The target was an ACT domain-containing protein from a Gemmatimonadota bacterium.

Target sequence: MIARYRLSALMENSSALLLRFFACLVRHRIEILGIACTNPAGSPVYEMELSVRADADHVRRAVKQIGAFVGVVEIDYRMEEDDAPQVPSSRGGS

Starting nanobody (VHH) binder, numbered sequentially along the chain: QVQLQESGGGLVQAGGSLRLSCAASGSTFSINNMGWYRQAPGKQRELLASIRWSGRTSYADSVKDRFTISRDNAKNTVYLQINSLKPEDTAVYYCNSIEYLSSRSRIDYWGQGTQVTVSS

The two are predicted to dock like this:
């Protein structure tokens, strides 16, 4: 089933790692909708956030492979809730 | 360097609630993983709740229906809402912060703790 996901990664600043990261997404047929990359002051690691559209199994496999890359501290993903109505309890929790 | 200061503990009756706060110093709060632990006398320190830099939360089974962790990156603060308190929740509550220096190196920081005492 194809859905939207948010991928969140902490990774070292390396051009080679960045190329492997995106090559892995392409290989798993993950459509990138948006990219944000930030580096908090004083930190030797990047925060990478992506909005993607993909099959659930493809995201799961890609995240597992990327998590094993040298230089990736952590990677995580969650399904995005888009235009669907929000349940009240989820608004009170963050 | 990260310094952590817990607050919000105290004496409360069973069934009551408290909101614990942990104020953190440093510039990397938004990418640090944060957690709450507790330690009762004679027992080992136990992990209660964690919140990743990404916002994903995790809870120990013993508390997941009663405790809620949250973070406010603008205030460099992590919170633990503790509801429906029981005498067995009596403990010192500690805040923890994990700062990653690389994929192979991290620093764990700990606060000095805040006492929570639940009377029946």
């Amino acid at each position: 089933m194809i859905a939207r996901y948010r991928l969140s990664a902490l990774m070292e600043n390396s051009s080679a790692l960045l190329l492997r990261f995106f090559a892995c997404l392409v290989r798993h047929r993950i459509e990138i909708l948006g990219i944000a990359c930030t580096n908090p002051a004083g930190s030797p690691v990047y925060e990478m956030e992506l909005s993607v559209r993909a099959d659930a199994d493809h995201v799961r496999r890609a995240v597992k492979q990327i998590g094993a890359f040298v230089g990736v501290v952590e990677i995580d993903y969650r399904m995005e809730e888009d235009d669907a109505p929000q349940v009240p309890s989820s608004r009170g929790g963050s | 360097q990260v310094q952590l200061q817990e607050s919000g503990g105290g004496l409360v009756q069973a069934g009551g609630s408290l909101r614990l706060s942990c104020a953190a110093s440093g510039s990397t709060f938004s990418i640090n993983n944060m957690g709450w632990y507790r330690q009762a006398p004679g027992k080992q320190r136990e992990l209660l709740a964690s919140i990743r830099w990404s916002g994903r939360t995790s809870y120990a089974d013993s508390v997941k229906d009663r405790f809620t962790i949250s973070r406010d990156n603008a205030k460099n603060t992590v919170y633990l809402q503790i509801n429906s308190l029981k005498p067995e929740d009596t403990a010192v509550y500690y805040c923890n912060s994990i700062e990653y220096l690389s994929s192979r190196s991290r620093i764990d920081y700990w606060g000095q703790g805040t006492q929570v005492t639940v009377s029946s």

All structures, and all judgments of whether a mutation strengthened, weakened or preserved binding, were computed rather than measured.

## Round 1

S27T/S102Y was assessed, and the variant was predicted to perform far worse than the starting design. Binder Ser27 in CDR1 had hydrogen-bonded to the backbone of target Ala41, and Ser102 in CDR3 had packed against target Glu12. The variant could not be placed reliably on the target. Added bulk may have crowded either site, but the two effects were not separable.

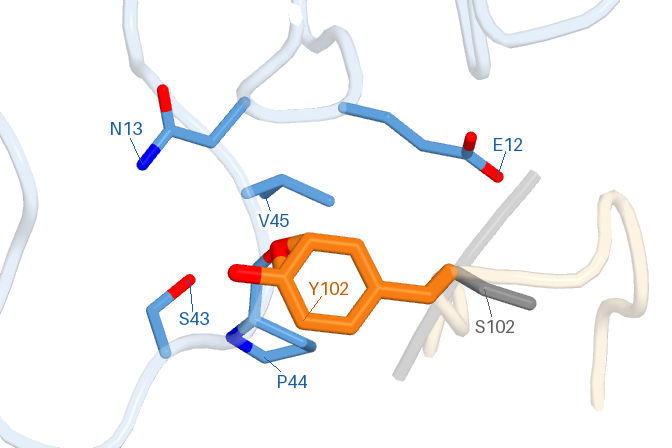
S102Y near target Glu12, Asn13, Ser43, Pro44 and Val45, with the old side chain gray, the new one orange and target residues blue. The close-ups each come from a single predicted structure, whose polar contacts are dashed; only those that persist from model to model count as bonds in the text.

## Round 2

Given D108N, the binder was expected to bind much as before. Neither Asp nor Asn made lasting target contact at this CDR3 position, which probably explained why the charge mattered little. The starting design remained the current lead.

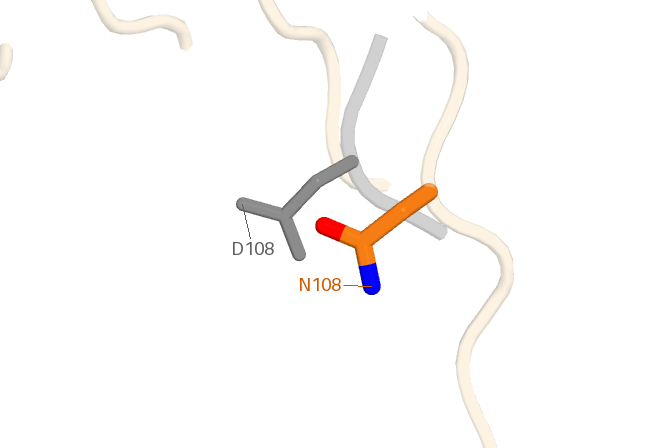
D108N, with no target residue close enough to be drawn.

## Round 3

With I31F, binding was predicted to improve, and the variant became the current lead. In CDR1, Ile31 had packed against target Leu10 and Pro40, whereas Phe31 only grazed Pro40.

The benefit appeared to be indirect, because the binder shifted on the target. Binder Asn32 gained hydrogen bonds to target Ser43 and the Val45 backbone, and binder Arg52 gained one to target Ser8. The binder's Ser27 and Asn33 lost their hydrogen bonds to target Ala41 and Glu74, respectively, and its Trp53 no longer packed on target Ser8.

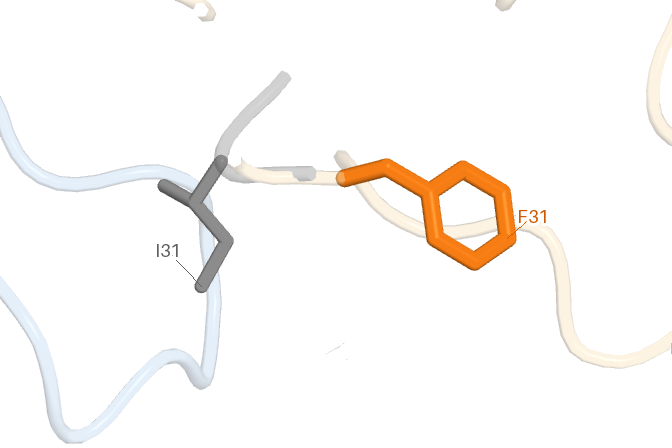
I31F, with the old binder superposed on the new pose and no target residue close enough to be drawn.

## Round 4

For S30W/R52K, the computed outcome was far looser binding than that of the current lead. Binder Ser30 in CDR1 had rested against target Pro40. Arg52 in CDR2 had hydrogen-bonded to the side chain and backbone of target Ser8 and formed salt bridges with Glu47, Glu74 and Asp76. Lysine keeps the charge but offers fewer hydrogen-bond donors and might have served this acidic cluster less well. However, no credible complex emerged, and neither mutation could be singled out.

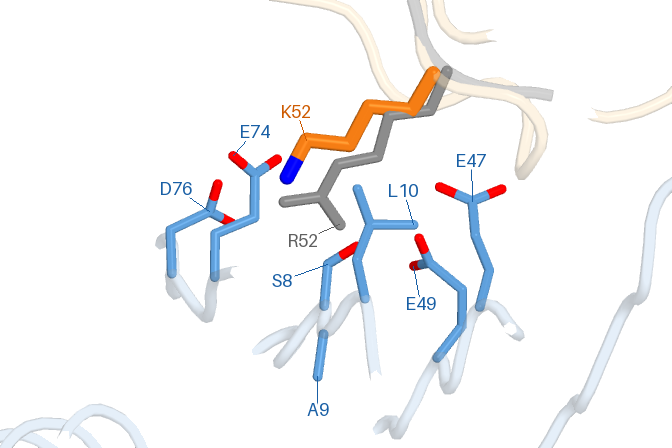
R52K among target Ser8, Ala9, Leu10, Glu47, Glu49, Glu74 and Asp76.

## Round 5

R52K/S58N was evaluated and was predicted to fall far short of the current lead. Binder Ser58 in CDR2 had made no persistent target contact, and the variant again lacked a dependable binding mode. Suspicion fell on the loss of the Arg52 network, shared with the previous round, although only for lysine in these particular surroundings.

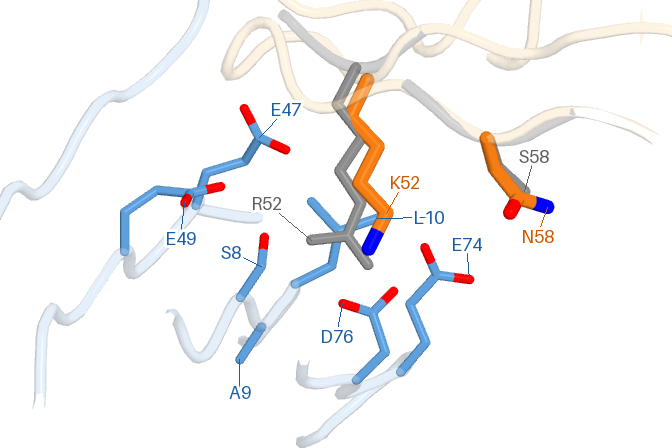
R52K/S58N, shown with target Ser8, Glu47, Glu74, Asp76 and their neighbors.

## Round 6

A binder carrying S54N/R56H was expected to bind far more weakly. In CDR2, Ser54 had hydrogen-bonded to target Glu47 through both backbone and side chain. Arg56 had packed on target Ser8 and Arg78 and paired with Asp76, while sitting close to the like charge of Arg78. The variant's position on the target was unresolved. Asparagine may have fitted the serine site poorly, or the shorter, mostly neutral histidine may have given up the salt bridge without compensation.

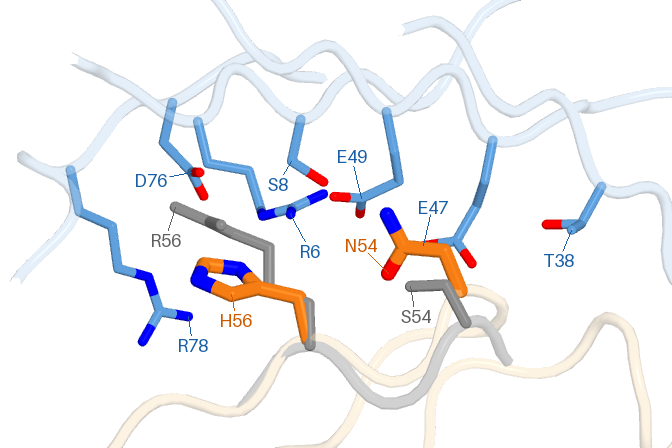
S54N/R56H near target Ser8, Glu47, Glu49, Asp76 and Arg78.

## Round 7

When S30W/S58N was introduced, predicted binding was poorer. Binder residue 30 exchanged its contact with target Pro40 for packing on Gly42 and Ser43. Binder Asn58 formed a hydrogen bond to target Arg78, and Arg56 gained one to target Ser8. However, binder Arg52 stopped packing on target Glu74, and Ser54 lost its backbone hydrogen bond to target Glu47. These central losses may have outweighed the gains, and the I31F design remained the current lead.

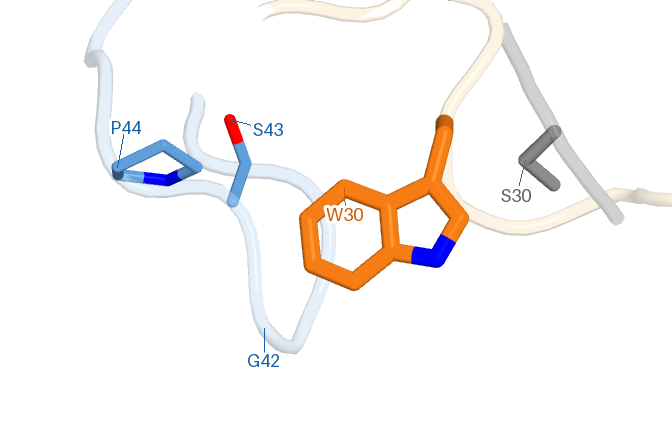
S30W beside target Gly42, Ser43 and Pro44, with the old binder superposed on the new pose.

## Round 8

R52K/R56W/S58N gave a binder that was likely tighter than the current lead, and all three mutations were carried forward. Binder Trp56 spread across target Arg6, Ser8, Asp76, Tyr77 and Arg78. Lys52 kept both hydrogen bonds to target Ser8 and the salt bridges to Glu74 and Asp76, but only packed against Glu47 and Leu10. Asn58 hydrogen-bonded to target Asp76, while binder Asn32 lost its bond to the target Val45 backbone.

The variant differed from that of round 5 only by R56W, so tryptophan made the difference in this background. Its broad, uncharged ring probably covered the target's strands better than arginine, and it removed a positive charge from beside target Arg78.

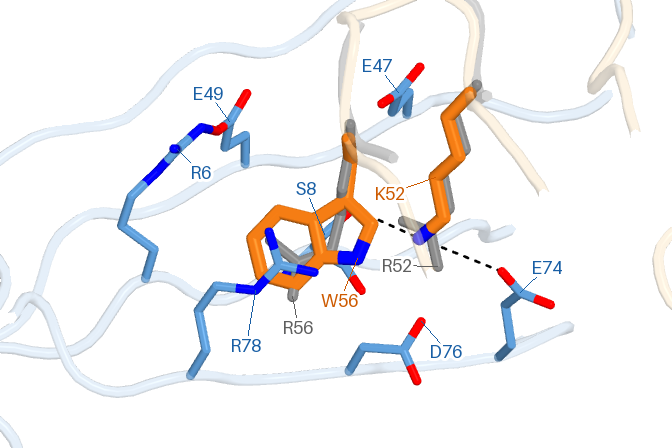
R52K/R56W against target Arg6, Ser8, Glu47, Glu49, Glu74, Asp76 and Arg78.

## Round 9

N58P was tested, and the model placed it far below the current lead. Binder Asn58 had hydrogen-bonded to target Asp76, and the proline variant yielded no trustworthy complex. Because serine had been tolerated here without target contact, the lost bond seemed an insufficient explanation. Proline lacks a backbone NH and restricts the main chain, so it may have distorted the segment carrying Trp56.

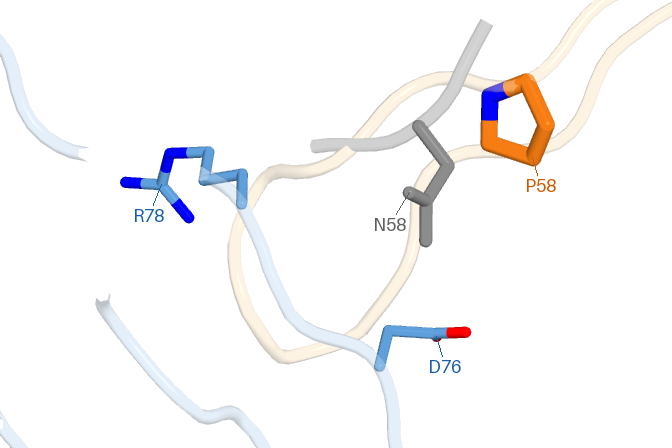
N58P near target Asp76 and Arg78.

## Round 10

Given S30W/F31I/M34L, the binder was expected to bind about as well as the current lead, which was retained. In CDR1, Trp30 packed on target Pro40, which Ser30 had only brushed, while Ile31 gave up the contact Phe31 had made with that proline. Residue 34 stayed out of the interface as either Met or Leu, and binder Trp56 added packing on target Leu7. One aromatic contact with Pro40 may simply have replaced another.

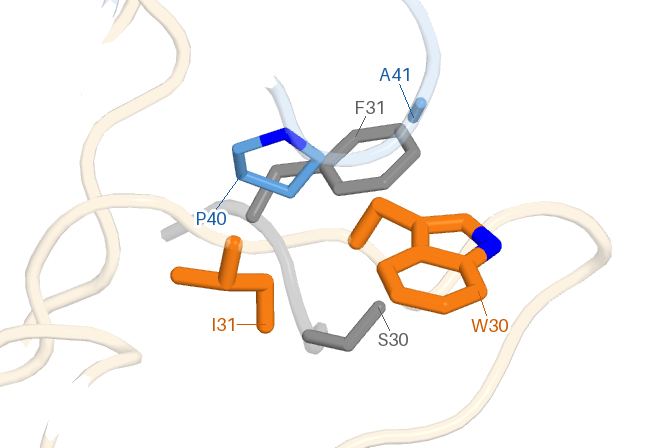
S30W/F31I beside target Pro40 and Ala41.

## Round 11

With S30W/E99M, binding was likely to be better, and this variant became the current lead. Where binder Ser30 had just reached target Pro40, Trp30 lay along Pro40, Gly42, Ser43 and Pro44. Binder Trp53 gained packing on target Asn39, and Lys52 lost its contact with target Leu10. Residue 99 in CDR3 made no sustained target contact before or after.

A loop rich in proline and glycine offers a good surface for a flat ring. Still, S30W had not improved any earlier combination, and removing the charge of binder Glu99 may have helped indirectly with this acidic site. Neither mutation could be credited alone.

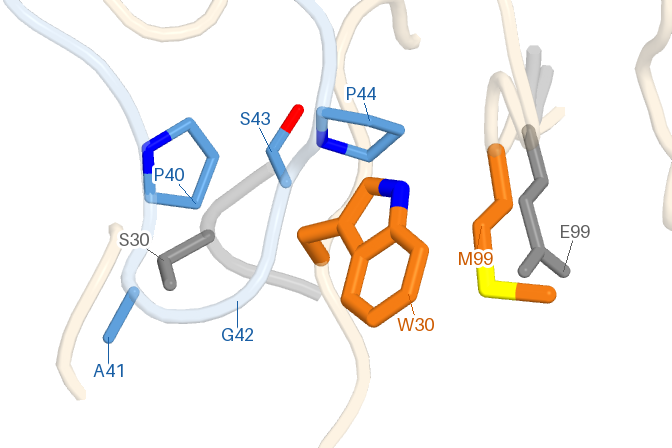
S30W/E99M with the target loop from Pro40 to Pro44, the old binder being superposed on the new pose.

## Round 12

For F31L/T57D/Y100W, the prediction was looser binding than that of the current lead. Binder Asp57 in CDR2 kept the backbone hydrogen bond of Thr57 to target Arg78 and added a salt bridge. Trp100 in CDR3 packed on target Val45 and Val73, as Tyr100 had, and binder Lys52 regained target Leu10.

Leu31, however, lacked the slight contact of Phe31 with target Pro40. Binder Trp30 lost target Pro40 and Pro44, and Trp53 lost target Asn39. A weaker hold on this loop plausibly cost more than the salt bridge returned, although the responsible mutation was not identified.

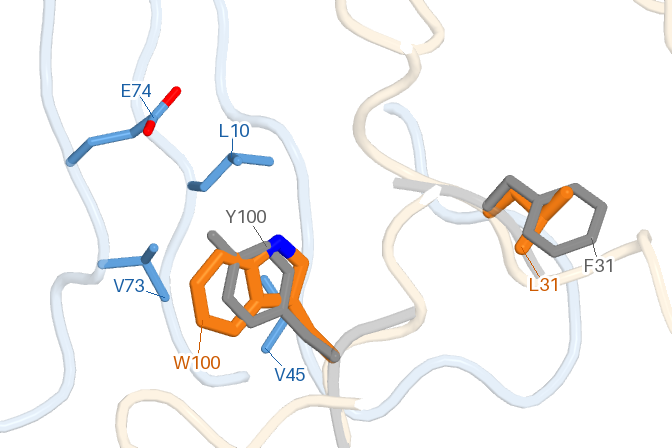
F31L/Y100W near target Leu10, Val45, Val73 and Glu74.

## Round 13

The reversion W56R was assessed and was predicted to perform far worse than the current lead. Binder Trp56 had covered target Arg6, Leu7, Ser8, Asp76, Tyr77 and Arg78. Arg56 instead hydrogen-bonded to and packed on Ser8 and formed a salt bridge with Asp76, again near the positive charge of Arg78.

The binder moved, and its Lys52 lost both hydrogen bonds to target Ser8 and the salt bridge to Asp76. New contacts from binder Trp30 to the target Ala41 backbone and from Ser54 to target Thr38 did not appear to compensate. Arginine thus seemed both to cover less surface and to compete with Lys52 for partners.

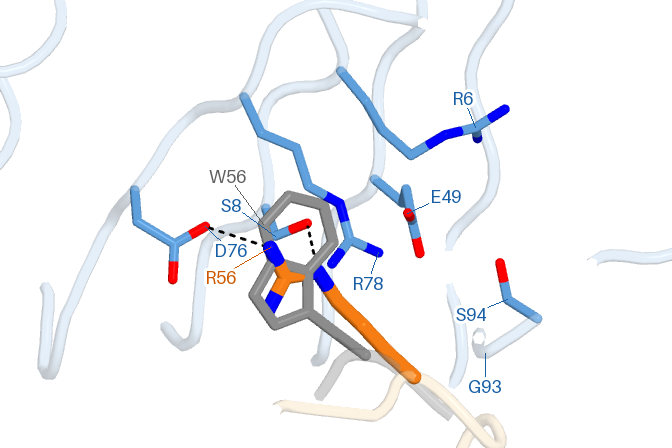
W56R near target Arg6, Ser8, Glu49, Asp76 and Arg78.

## Round 14

A binder given N33Y/S54E/N58Y was expected to bind far less well. Binder Ser54 had hydrogen-bonded to target Glu47 and Glu49. Asn33 in CDR1 had only light contact with target Leu10 and Glu74, as did Asn58 with target Asp76 and Arg78. No convincing complex was obtained. A glutamate facing two target glutamates was a likely source of repulsion, but either tyrosine could also have crowded the interface.

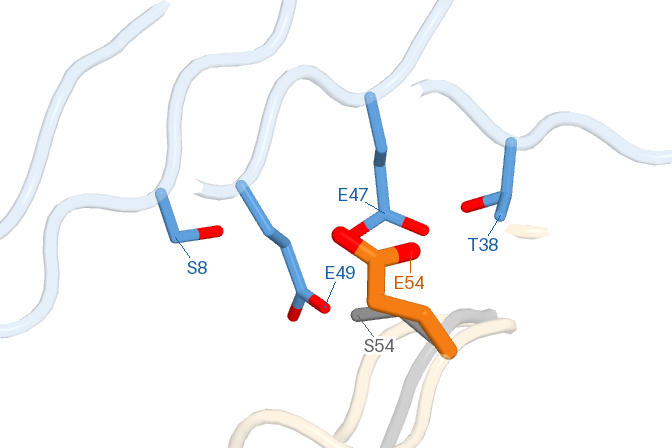
S54E near target Ser8, Thr38, Glu47 and Glu49.

## Round 15

When W56R/S103A was made, computed binding was poorer than that of the current lead. Binder Arg56 formed salt bridges with target Glu49 and Asp76, but packed only on Ser8 and the like-charged Arg78. Binder Lys52 lost its hydrogen bond to the target Ser8 backbone, and Ser54 lost its bond to target Glu49.

In CDR3, Ala103 still packed on target Glu12 and Gly71, and a backbone hydrogen bond to Glu12 replaced that of the serine side chain. Losing Trp56 was the probable cause of the decline. The contacts did not clearly explain why it was milder than with W56R alone.

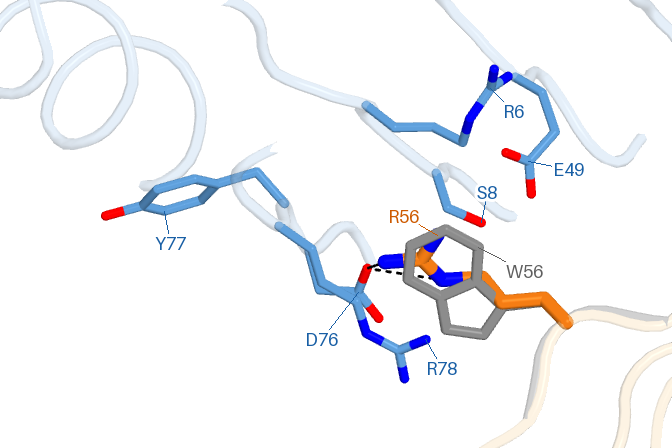
W56R near target Arg6, Ser8, Glu49, Asp76, Tyr77 and Arg78, with the old binder superposed on the new pose.

## Round 16

S102A/S103N left the binder likely far looser than the current lead. Binder Ser102 had skimmed target Pro44 and Val45, while Ser103 had hydrogen-bonded to target Glu12 and packed on Glu12 and Gly71. The variant could not be positioned with confidence. Since Ala103 had preserved that packing, the larger asparagine may have been a poor fit, although S102A could also have contributed.

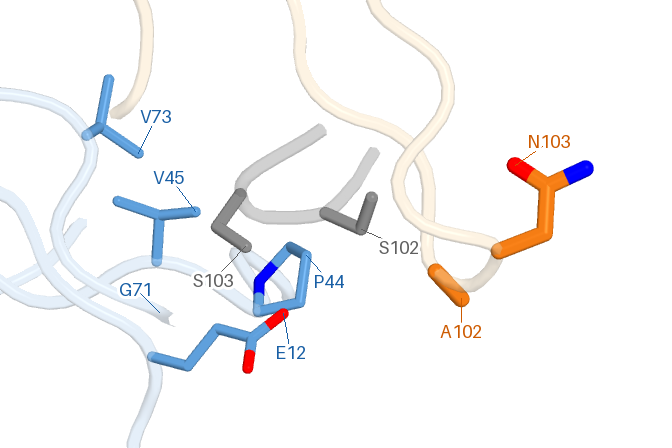
S102A/S103N near target Glu12, Pro44, Val45, Gly71 and Val73.

## What the predictions favored

The best design was that of round 11, carrying S30W/I31F/R52K/R56W/S58N/E99M. Its interface was modelled with confidence, and it was predicted to bind far better than the starting nanobody.

Final sequence: QVQLQESGGGLVQAGGSLRLSCAASGSTFWFNNMGWYRQAPGKQRELLASIKWSGWTNYADSVKDRFTISRDNAKNTVYLQINSLKPEDTAVYYCNSIMYLSSRSRIDYWGQGTQVTVSS

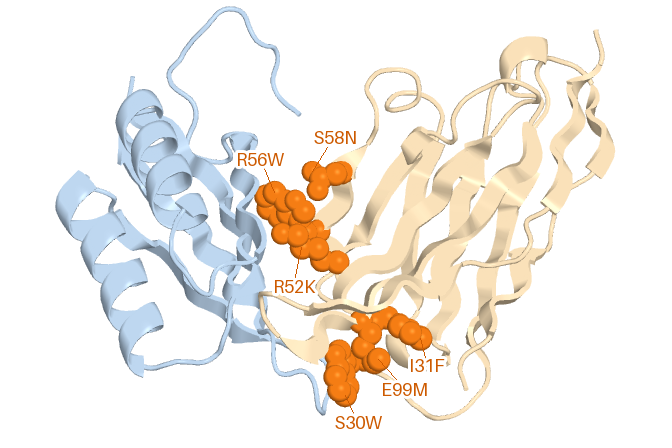
The final complex, with the target pale blue, the binder pale orange and side chains that differ from the start shown as orange spheres.

The predictions favored a CDR2 combining broad packing with well-placed polar groups. The clearest preference was for tryptophan at binder position 56, across target residues 6–8 and 76–78. Alongside it, a positive side chain at 52 engaged target Ser8, Glu74 and Asp76, with lysine succeeding only together with Trp56. A small hydroxyl at 54 suited target Glu47 and Glu49, and the backbone at 57 bonded to target Arg78.

Around target residues 38–44, the favored binder presented aromatic rings at 30 and 53 and a hydrogen bond from Asn32 to target Ser43. Phe31 seemed to help by influencing the pose. In CDR3, Tyr100 covered target Val45 and Val73, and a small residue at 103 fitted against target Glu12 and Gly71.

The predictions argued against proline at binder position 58 and against arginine in place of Trp56. On weaker evidence from combined mutations, they also disfavored larger or acidic residues at 54 and added bulk at 102 or 103. Extra salt bridges were not favored when they came with lost aromatic packing.